# Antibody side chains around a loop valine of a DUF1918 protein

A valine on a loop of the target lay at the centre of this site, with both antibody chains gathered around it. The target was a DUF1918 domain-containing protein from Streptomyces, and the binder was an antibody Fv.

Target sequence: MGGGAMKDGKPWVGDAVRDEVTGRKAIVTDVQHGSRYILRPHAGGGPTWVAEDPERLTVVPREQE

Starting Fv: VH: QITLKESGPTLVKPTQTLTLTCSFSGFSLTNPDYGVGWIRQPPGKALEWLALITHKDTTAHTTSLKTRLTISKDTSKNQVVLTMTNMDPVDTATYYCARRNTSGDDEYLYLDIWGQGTTVTVSS VL: ELVLTQPPSVSAAPGQKVTISCSGSSSNIGYNGVSWYQQLPGTAPKLLIYDNNKRASGIPDRFSGSKSGTSATLGITGLQTGDEADYYCGTWDISLTGLVFGGGTELTVL

Modelled complex:
Amino acid sequence: MGGGAMKDGKPWVGDAVRDEVTGRKAIVTDVQHGSRYILRPHAGGGPTWVAEDPERLTVVPREQE
Amino acid sequence: QITLKESGPTLVKPTQTLTLTCSFSGFSLTNPDYGVGWIRQPPGKALEWLALITHKDTTAHTTSLKTRLTISKDTSKNQVVLTMTNMDPVDTATYYCARRNTSGDDEYLYLDIWGQGTTVTVSS
Amino acid sequence: ELVLTQPPSVSAAPGQKVTISCSGSSSNIGYNGVSWYQQLPGTAPKLLIYDNNKRASGIPDRFSGSKSGTSATLGITGLQTGDEADYYCGTWDISLTGLVFGGGTELTVL
Repeated sequence: MGGGAMKDGKPWVGDAVRDEVTGRKAIVTDVQHGSRYILRPHAGGGPTWVAEDPERLTVVPREQE
Repeated sequence: QITLKESGPTLVKPTQTLTLTCSFSGFSLTNPDYGVGWIRQPPGKALEWLALITHKDTTAHTTSLKTRLTISKDTSKNQVVLTMTNMDPVDTATYYCARRNTSGDDEYLYLDIWGQGTTVTVSS
Repeated sequence: ELVLTQPPSVSAAPGQKVTISCSGSSSNIGYNGVSWYQQLPGTAPKLLIYDNNKRASGIPDRFSGSKSGTSATLGITGLQTGDEADYYCGTWDISLTGLVFGGGTELTVL
């Protein structure tokens, strides 16, 4: 059982998340200044992007442990 | 059976605030895949995305208009409201609301059902 | 200076094939799936293609989509006069943090 959704809902480095705006699945690779989340595609490949609002991200279960 | 319909004033004066309501049926914003977006199209010109709102009240706005736009929803009424401040004649356009949907695989959003649009003229 | 570039117009005879291109960048088409919209004269846009190559419900298989690198293509075969419309590509752009559309392509069936 992955994804700390039952805690305060805030993502942590290594969490799988859904970007609620785009629906895109991602992995949190870094958290800067407590609020700037660096994301990479869950499936791998492609550029990283930034979410500056943790409410935009929903922690989801990882597919495999 | 899924429909969206835009309502609001068709004529506003420069500097006034425009408020548009999108009323929809056949789906609910309790579904995390769905949201509602607003798109406008000036006469004879291309589509321009304005804003969207998701089931969690997460919002996004086109950067150039971010300070002028507010988007909100009332899930129990199946309504989404767009407010755009400081209207100018260049904002004359047909305004559409559309359902935002998402793919579960390679992640992106698309606008799968559109309202008929409402034409707003900004003139003194 | 559109983020997504489409030809302003294309034309072909009934029964023929046409393709409409949409050129973008790594921050949009190279990153996200592409959707295509048809706007018949005087009407609202309608979704044709999503996720690069998937047809929306009720769209006949003579409409197709593909993506290669930072470009996407809408293909229409067996052209009919009812296909005369404006066609728009759309995708999310991570640099602009927003949904972007191409400038539209007017299809004329001669």

Every structure and change in binding described here was predicted, not measured. Numbering runs sequentially along each chain, without an antibody scheme.

The valine, target V21, lay against heavy-chain L52 and A60 and light-chain W92. The antibody covered the target loop from E20 to T22 and the adjoining G23 and R24, and also reached target P47, W49, R56 and T58. Each mutant was compared with its parent, the best design so far, and only replacements that improved on the parent were carried forward.

## 1. Heavy-chain L109->Y

L109, in CDR-H3, rested against target T22. The modelled interface after L109->Y was plausibly less stable. The mutant had no reliable pose, so its contacts were unknown. Tyrosine's hydroxyl may have added length and polarity where a nonpolar side chain fitted.

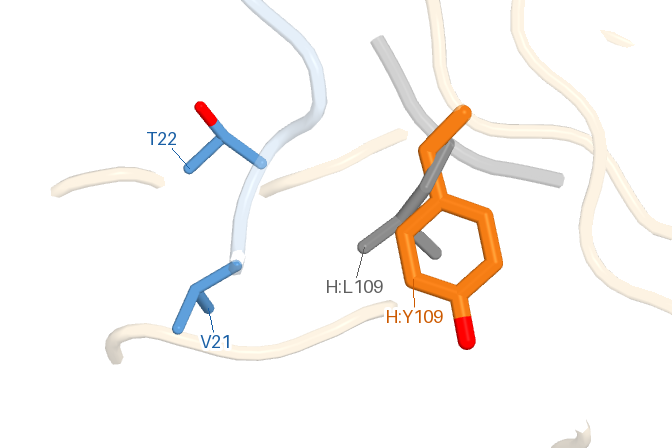
Heavy-chain L109->Y is shown with the old side chain in gray, the new one in orange, and target V21 and T22 in blue. In every panel, a dashed line is a polar contact in that particular model; the text follows the consensus of the predictions, so the two can differ.

## 2. Heavy-chain K56->R and light-chain N32->R

K56, in CDR-H2, lay against target E20 and hydrogen-bonded to target T58, while N32, in CDR-L1, hydrogen-bonded to target R24. With both arginines in place, the binder was predicted to underperform the parent. Its placement was uncertain. Light-chain R32 may have repelled target R24, but the effects of the two replacements could not be separated.

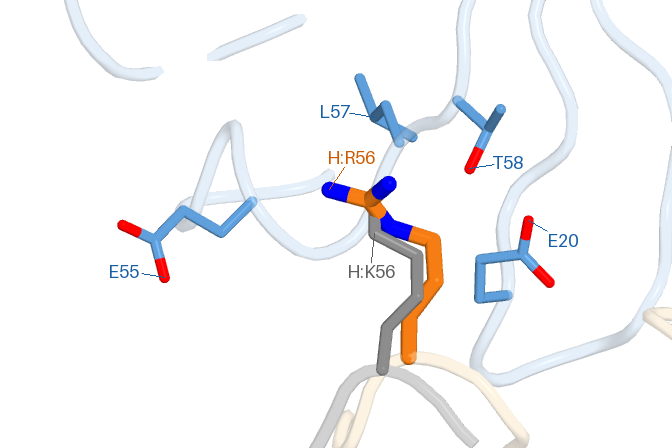
Heavy-chain K56->R is shown with target E20, E55, L57 and T58.

## 3. Heavy-chain E107->Y and light-chain W92->S

E107, in CDR-H3, grazed target G23 and R24, and W92, in CDR-L3, covered target V21 and T22. With both replacements, the target was engaged worse than by the parent in the prediction. No dependable pose emerged. Losing the broad indole ring was a plausible cause, although the new tyrosine could also have contributed.

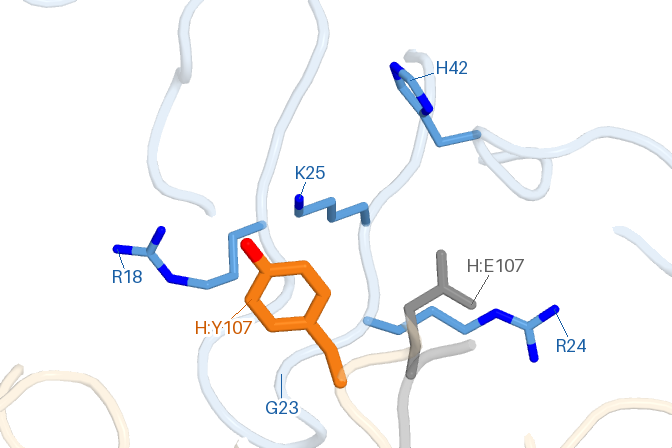
Heavy-chain E107->Y is laid onto the parent's pose, beside target R18, G23, R24, K25 and H42.

## 4. Heavy-chain R100->Q

R100, in CDR-H3, hydrogen-bonded to the backbone of target E20 and V21. After R100->Q, the computed interface was plausibly less stable, and its new contacts could not be assigned. Glutamine can donate hydrogen bonds, but it is shorter and uncharged, and may not have reached the same backbone carbonyls.

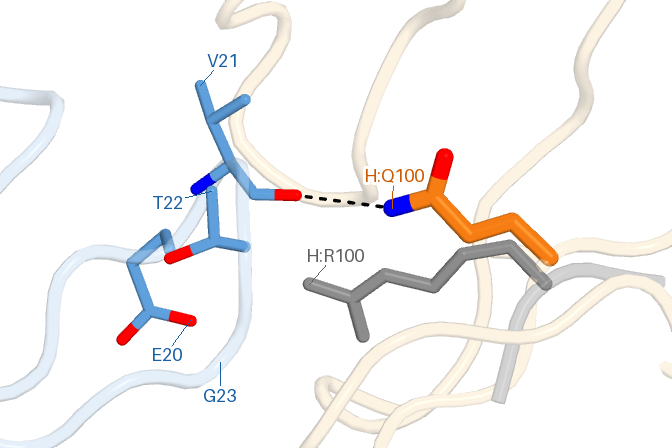
Heavy-chain R100->Q is shown with target E20, V21, T22 and G23.

## 5. Heavy-chain R100->E

The same arginine, bonded to the target loop's backbone, was exchanged for an acid. With R100->E in place, the binder was expected to underperform the parent. The model settled on no clear arrangement. A carboxylate cannot donate hydrogen bonds to carbonyls, and it may also have been repelled by target E20.

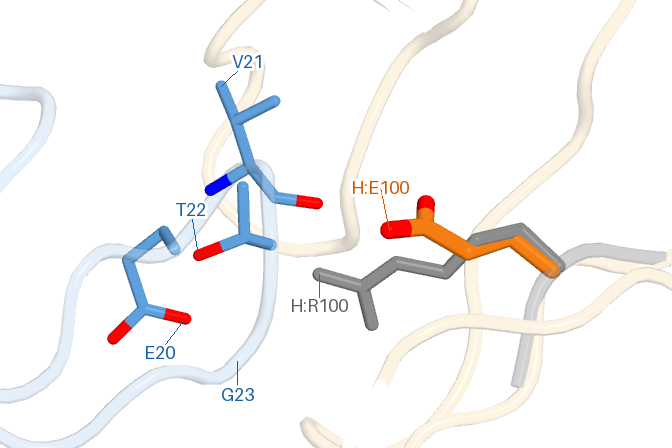
Heavy-chain R100->E is laid onto the parent's pose, beside target E20 through G23.

## 6. Heavy-chain R100->S

Here a small polar residue replaced the arginine that had reached target E20 and V21. Predicted engagement of the target was worse than the parent's, and the pose was too uncertain to read. Serine's hydroxyl was presumably too far from the target backbone to supply the same bonds.

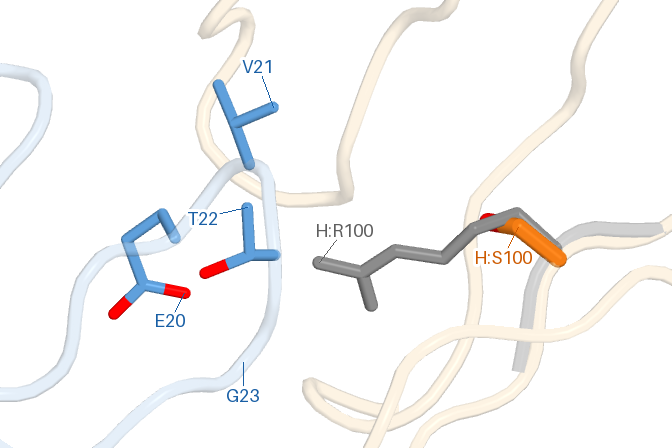
Heavy-chain R100->S is overlaid on the parent's pose, with target E20 through G23.

## 7. Light-chain T97->D

T97, in CDR-L3, made only glancing contact with R56 on a target helix. The modelled interface after T97->D was plausibly more stable, and this mutant became the parent. D97 formed a salt bridge with target R56. Pairing opposite charges may have helped, as may simply removing the threonine.

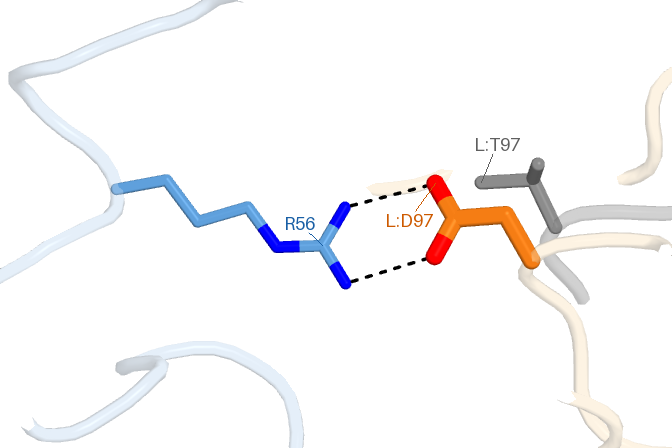
Light-chain T97->D is shown with target R56.

## 8. Heavy-chain Y108->L

Y108, in CDR-H3, brushed target T22. With Y108->L in place, the binder matched the parent in the prediction, and tyrosine was retained. Leucine touched T22 just as lightly, suggesting that the ring contributed little in this parent.

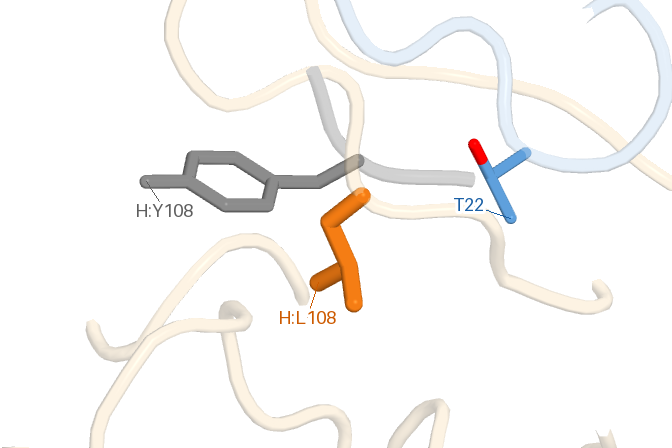
Heavy-chain Y108->L is shown with target T22.

## 9. Light-chain W92->S

The tryptophan over target V21 and T22 was now replaced on its own. With W92->S, the target was predicted to be engaged worse than by the parent. No trustworthy pose was obtained. Serine probably could not cover the methyl groups of those two target residues, a loss that could also account for mutant 3.

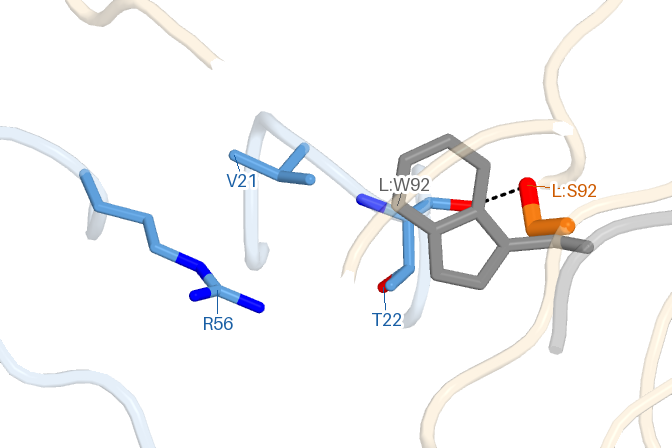
Light-chain W92->S is shown with target V21, T22 and R56.

## 10. Light-chain D97->G

D97 held the salt bridge to target R56. After D97->G, the computed interface was plausibly as stable as before, and the parent kept its aspartate. Glycine made no lasting target contact. Elsewhere, heavy-chain T102 gained a hydrogen bond to target R18, while heavy-chain R100 came close to that residue's like charge. The salt bridge therefore seemed dispensable: perhaps the new bond compensated, or part of the earlier gain came from losing threonine.

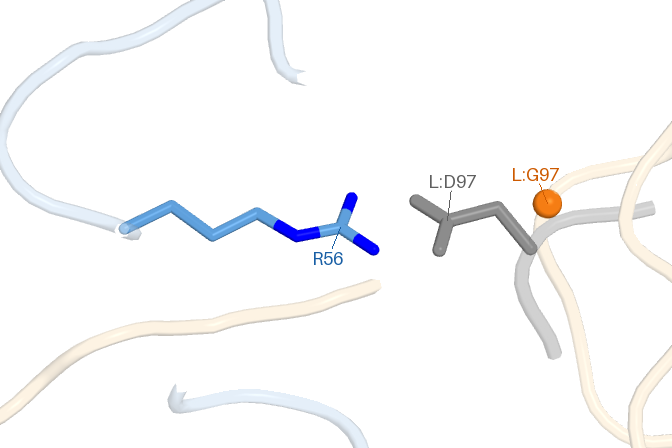
Light-chain D97->G is shown with target R56.

## 11. Heavy-chain L109->F

The leucine against target T22 was exchanged for phenylalanine. With L109->F in place, the binder was expected to match the parent, so leucine stayed. F109 also lay against T22. An aromatic ring apparently fitted, which pointed to the hydroxyl as tyrosine's difficulty in mutant 1.

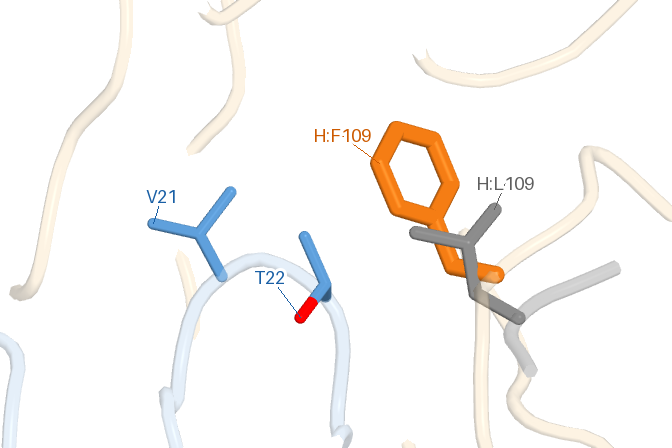
Heavy-chain L109->F is shown with target V21 and T22.

## 12. Heavy-chain T54->F and L109->D

T54, in CDR-H2, skimmed target E20 and V21, and L109 leaned on target T22. With both replacements, predicted engagement of the target was far worse than the parent's. The complex could not be modelled with confidence. Burying an aspartate and crowding the loop with phenylalanine were both possible costs, but neither replacement was tested alone.

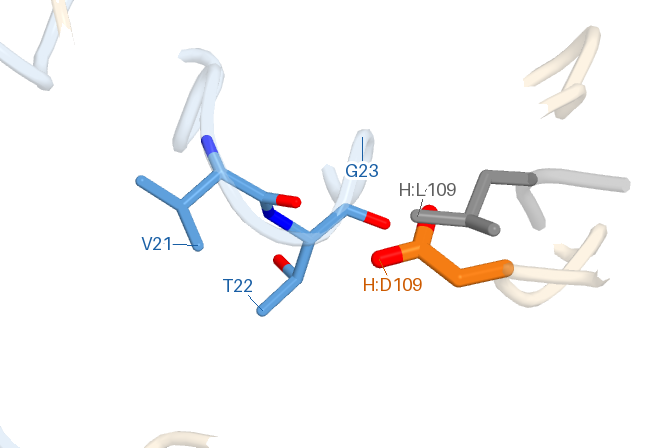
Heavy-chain L109->D is shown with target V21, T22 and G23.

## 13. Heavy-chain T54->R

T54, just within reach of target E20 and V21, became an arginine. The modelled interface was plausibly less stable, with no well-defined pose. A nearby acid such as target E20 does not guarantee a useful salt bridge, and there may have been too little room for so long a side chain.

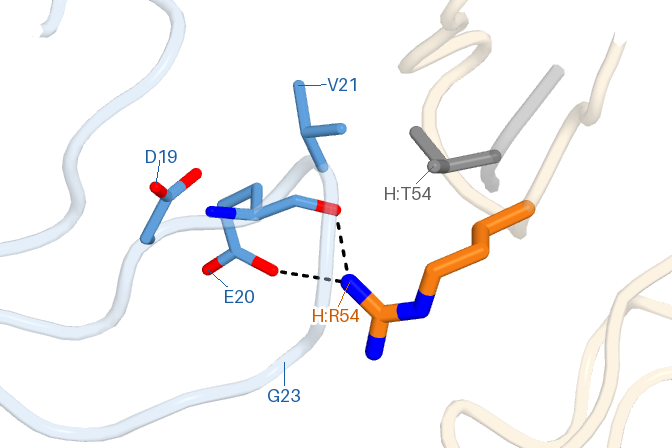
Heavy-chain T54->R is shown with target D19, E20, V21 and G23.

## 14. Heavy-chain E107->G

In this parent, E107 lightly touched target T22, G23 and R24. With E107->G in place, the binder was predicted to outperform the parent, and glycine was carried forward alongside light-chain D97. G107 made the same faint contacts, so these did not explain the gain. Glycine may have let CDR-H3 adopt a more comfortable backbone shape.

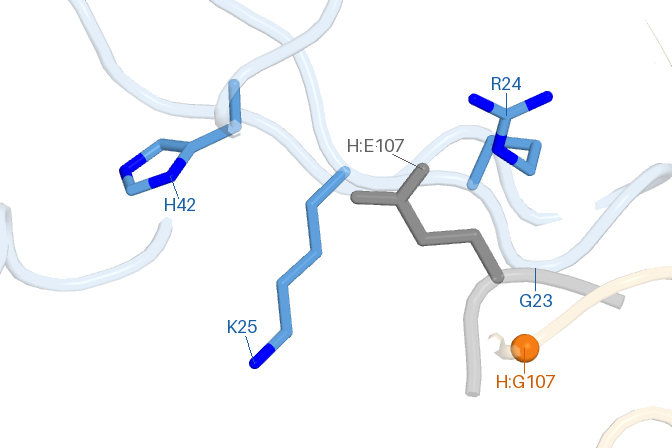
Heavy-chain E107->G is shown with target G23, R24, K25 and H42.

## 15. Heavy-chain R100->Y

R100 still bonded to the backbone of target E20 and V21, although it sat near the positive charge of target R18. With R100->Y, the target was engaged worse than by the parent in the model. Y100 found no steady partner. Heavy-chain T54 and T102 settled against target V21 and T22, respectively, while heavy-chain A60 lost its contact with V21. The backbone bonds apparently mattered more than relief from charge repulsion, consistent with all the replacements tried here.

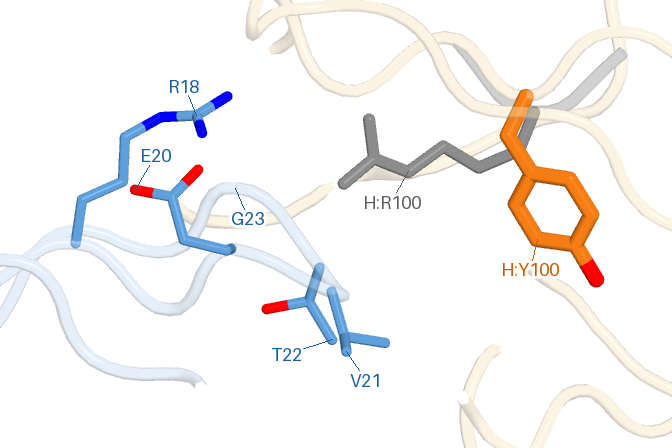
Heavy-chain R100->Y is shown with target R18 and E20 through G23.

## 16. Heavy-chain T58->K

Heavy-chain T58, in CDR-H2, lay against target E20 and R56. The computed interface after T58->K was plausibly as stable as before, and the parent was unchanged. K58 kept the E20 contact and traded the R56 contact for a hydrogen bond to the backbone of target E55. Heavy-chain T54 gained a bond to the target E20 backbone and contact with target V21, which heavy-chain A60 lost. These gains and losses may have cancelled.

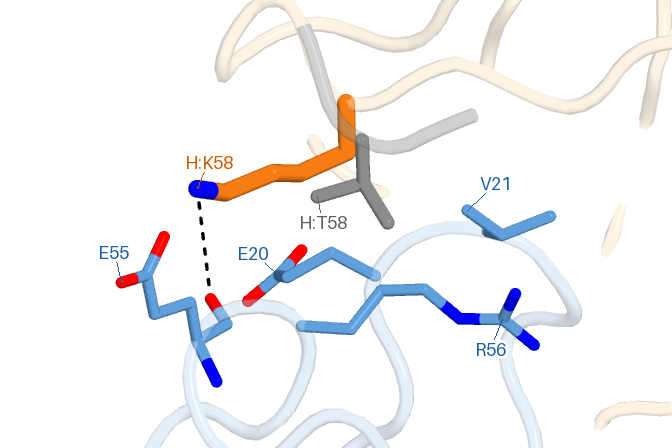
Heavy-chain T58->K is shown with target E20, V21, E55 and R56.

## 17. Heavy-chain T58->V and light-chain Y31->A

Heavy-chain T58 contacted target E20 and R56. Light-chain Y31, in CDR-L1, rested on target P47 and hydrogen-bonded through its own backbone to target R24. With both replacements in place, the binder was predicted to outperform the parent by a wide margin, and both were kept. V58 and A31 retained their predecessors' partners, leaving the gain unexplained by those contacts. Valine may have suited the aliphatic stems of target E20 and R56, and alanine may have fitted more easily beside P47, but neither could be credited alone.

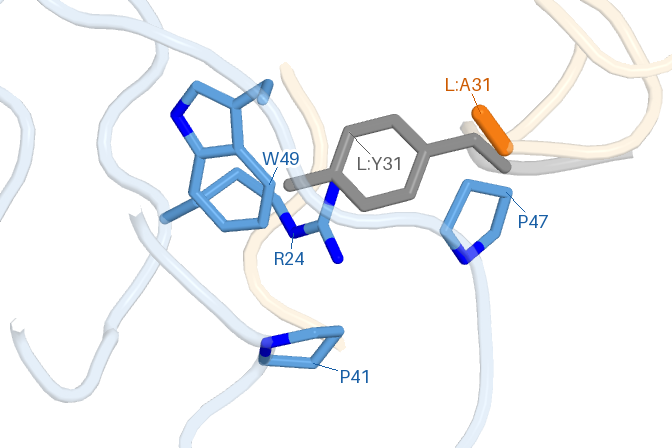
Light-chain Y31->A is shown with target R24, P41, P47 and W49.

## What the target wanted from a binder

Mutant 17 was the best design overall, combining heavy-chain T58->V and E107->G with light-chain Y31->A and T97->D. Its predicted binding was far better than the starting Fv's, and its interface was modelled with confidence.

Final Fv: VH: QITLKESGPTLVKPTQTLTLTCSFSGFSLTNPDYGVGWIRQPPGKALEWLALITHKDVTAHTTSLKTRLTISKDTSKNQVVLTMTNMDPVDTATYYCARRNTSGDDGYLYLDIWGQGTTVTVSS VL: ELVLTQPPSVSAAPGQKVTISCSGSSSNIGANGVSWYQQLPGTAPKLLIYDNNKRASGIPDRFSGSKSGTSATLGITGLQTGDEADYYCGTWDISLDGLVFGGGTELTVL

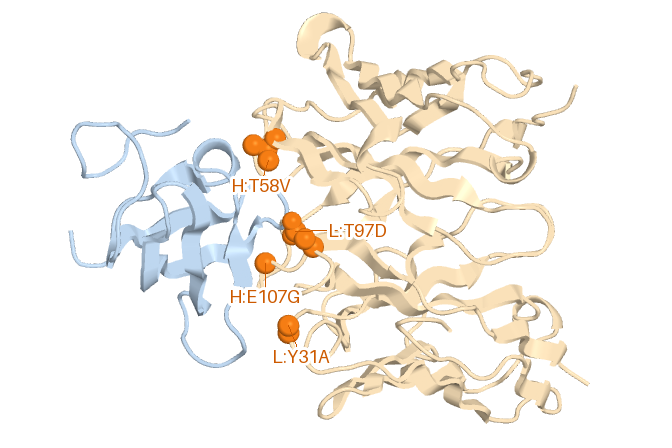
The whole final complex is shown with the target in pale blue, the binder in pale orange, and side chains that differ from the start as orange spheres.

At the centre of the site, the predictions favored an arginine at heavy-chain 100 to bond to the backbone of target E20 and V21, a tryptophan at light-chain 92 over target V21 and T22, and a nonpolar leucine or phenylalanine at heavy-chain 109 against T22. Heavy-chain L52, A60 and T102 and light-chain I94 supplied further packing but were never varied. Heavy-chain K56 and light-chain N32 kept their hydrogen bonds to target T58 and R24, and heavy-chain Y108 lay against R24 in the final model.

Around the rim, the predictions favored glycine at heavy-chain 107, and valine at heavy-chain 58 together with alanine at light-chain 31. Aspartate suited light-chain 97, opposite target R56, although glycine did about as well. They argued against replacing heavy-chain R100, shrinking light-chain W92 to serine, or placing tyrosine at heavy-chain 109 or arginine at heavy-chain 54. They also disfavored two pairs: arginines at heavy-chain 56 and light-chain 32 and, most strongly, phenylalanine at heavy-chain 54 with aspartate at heavy-chain 109.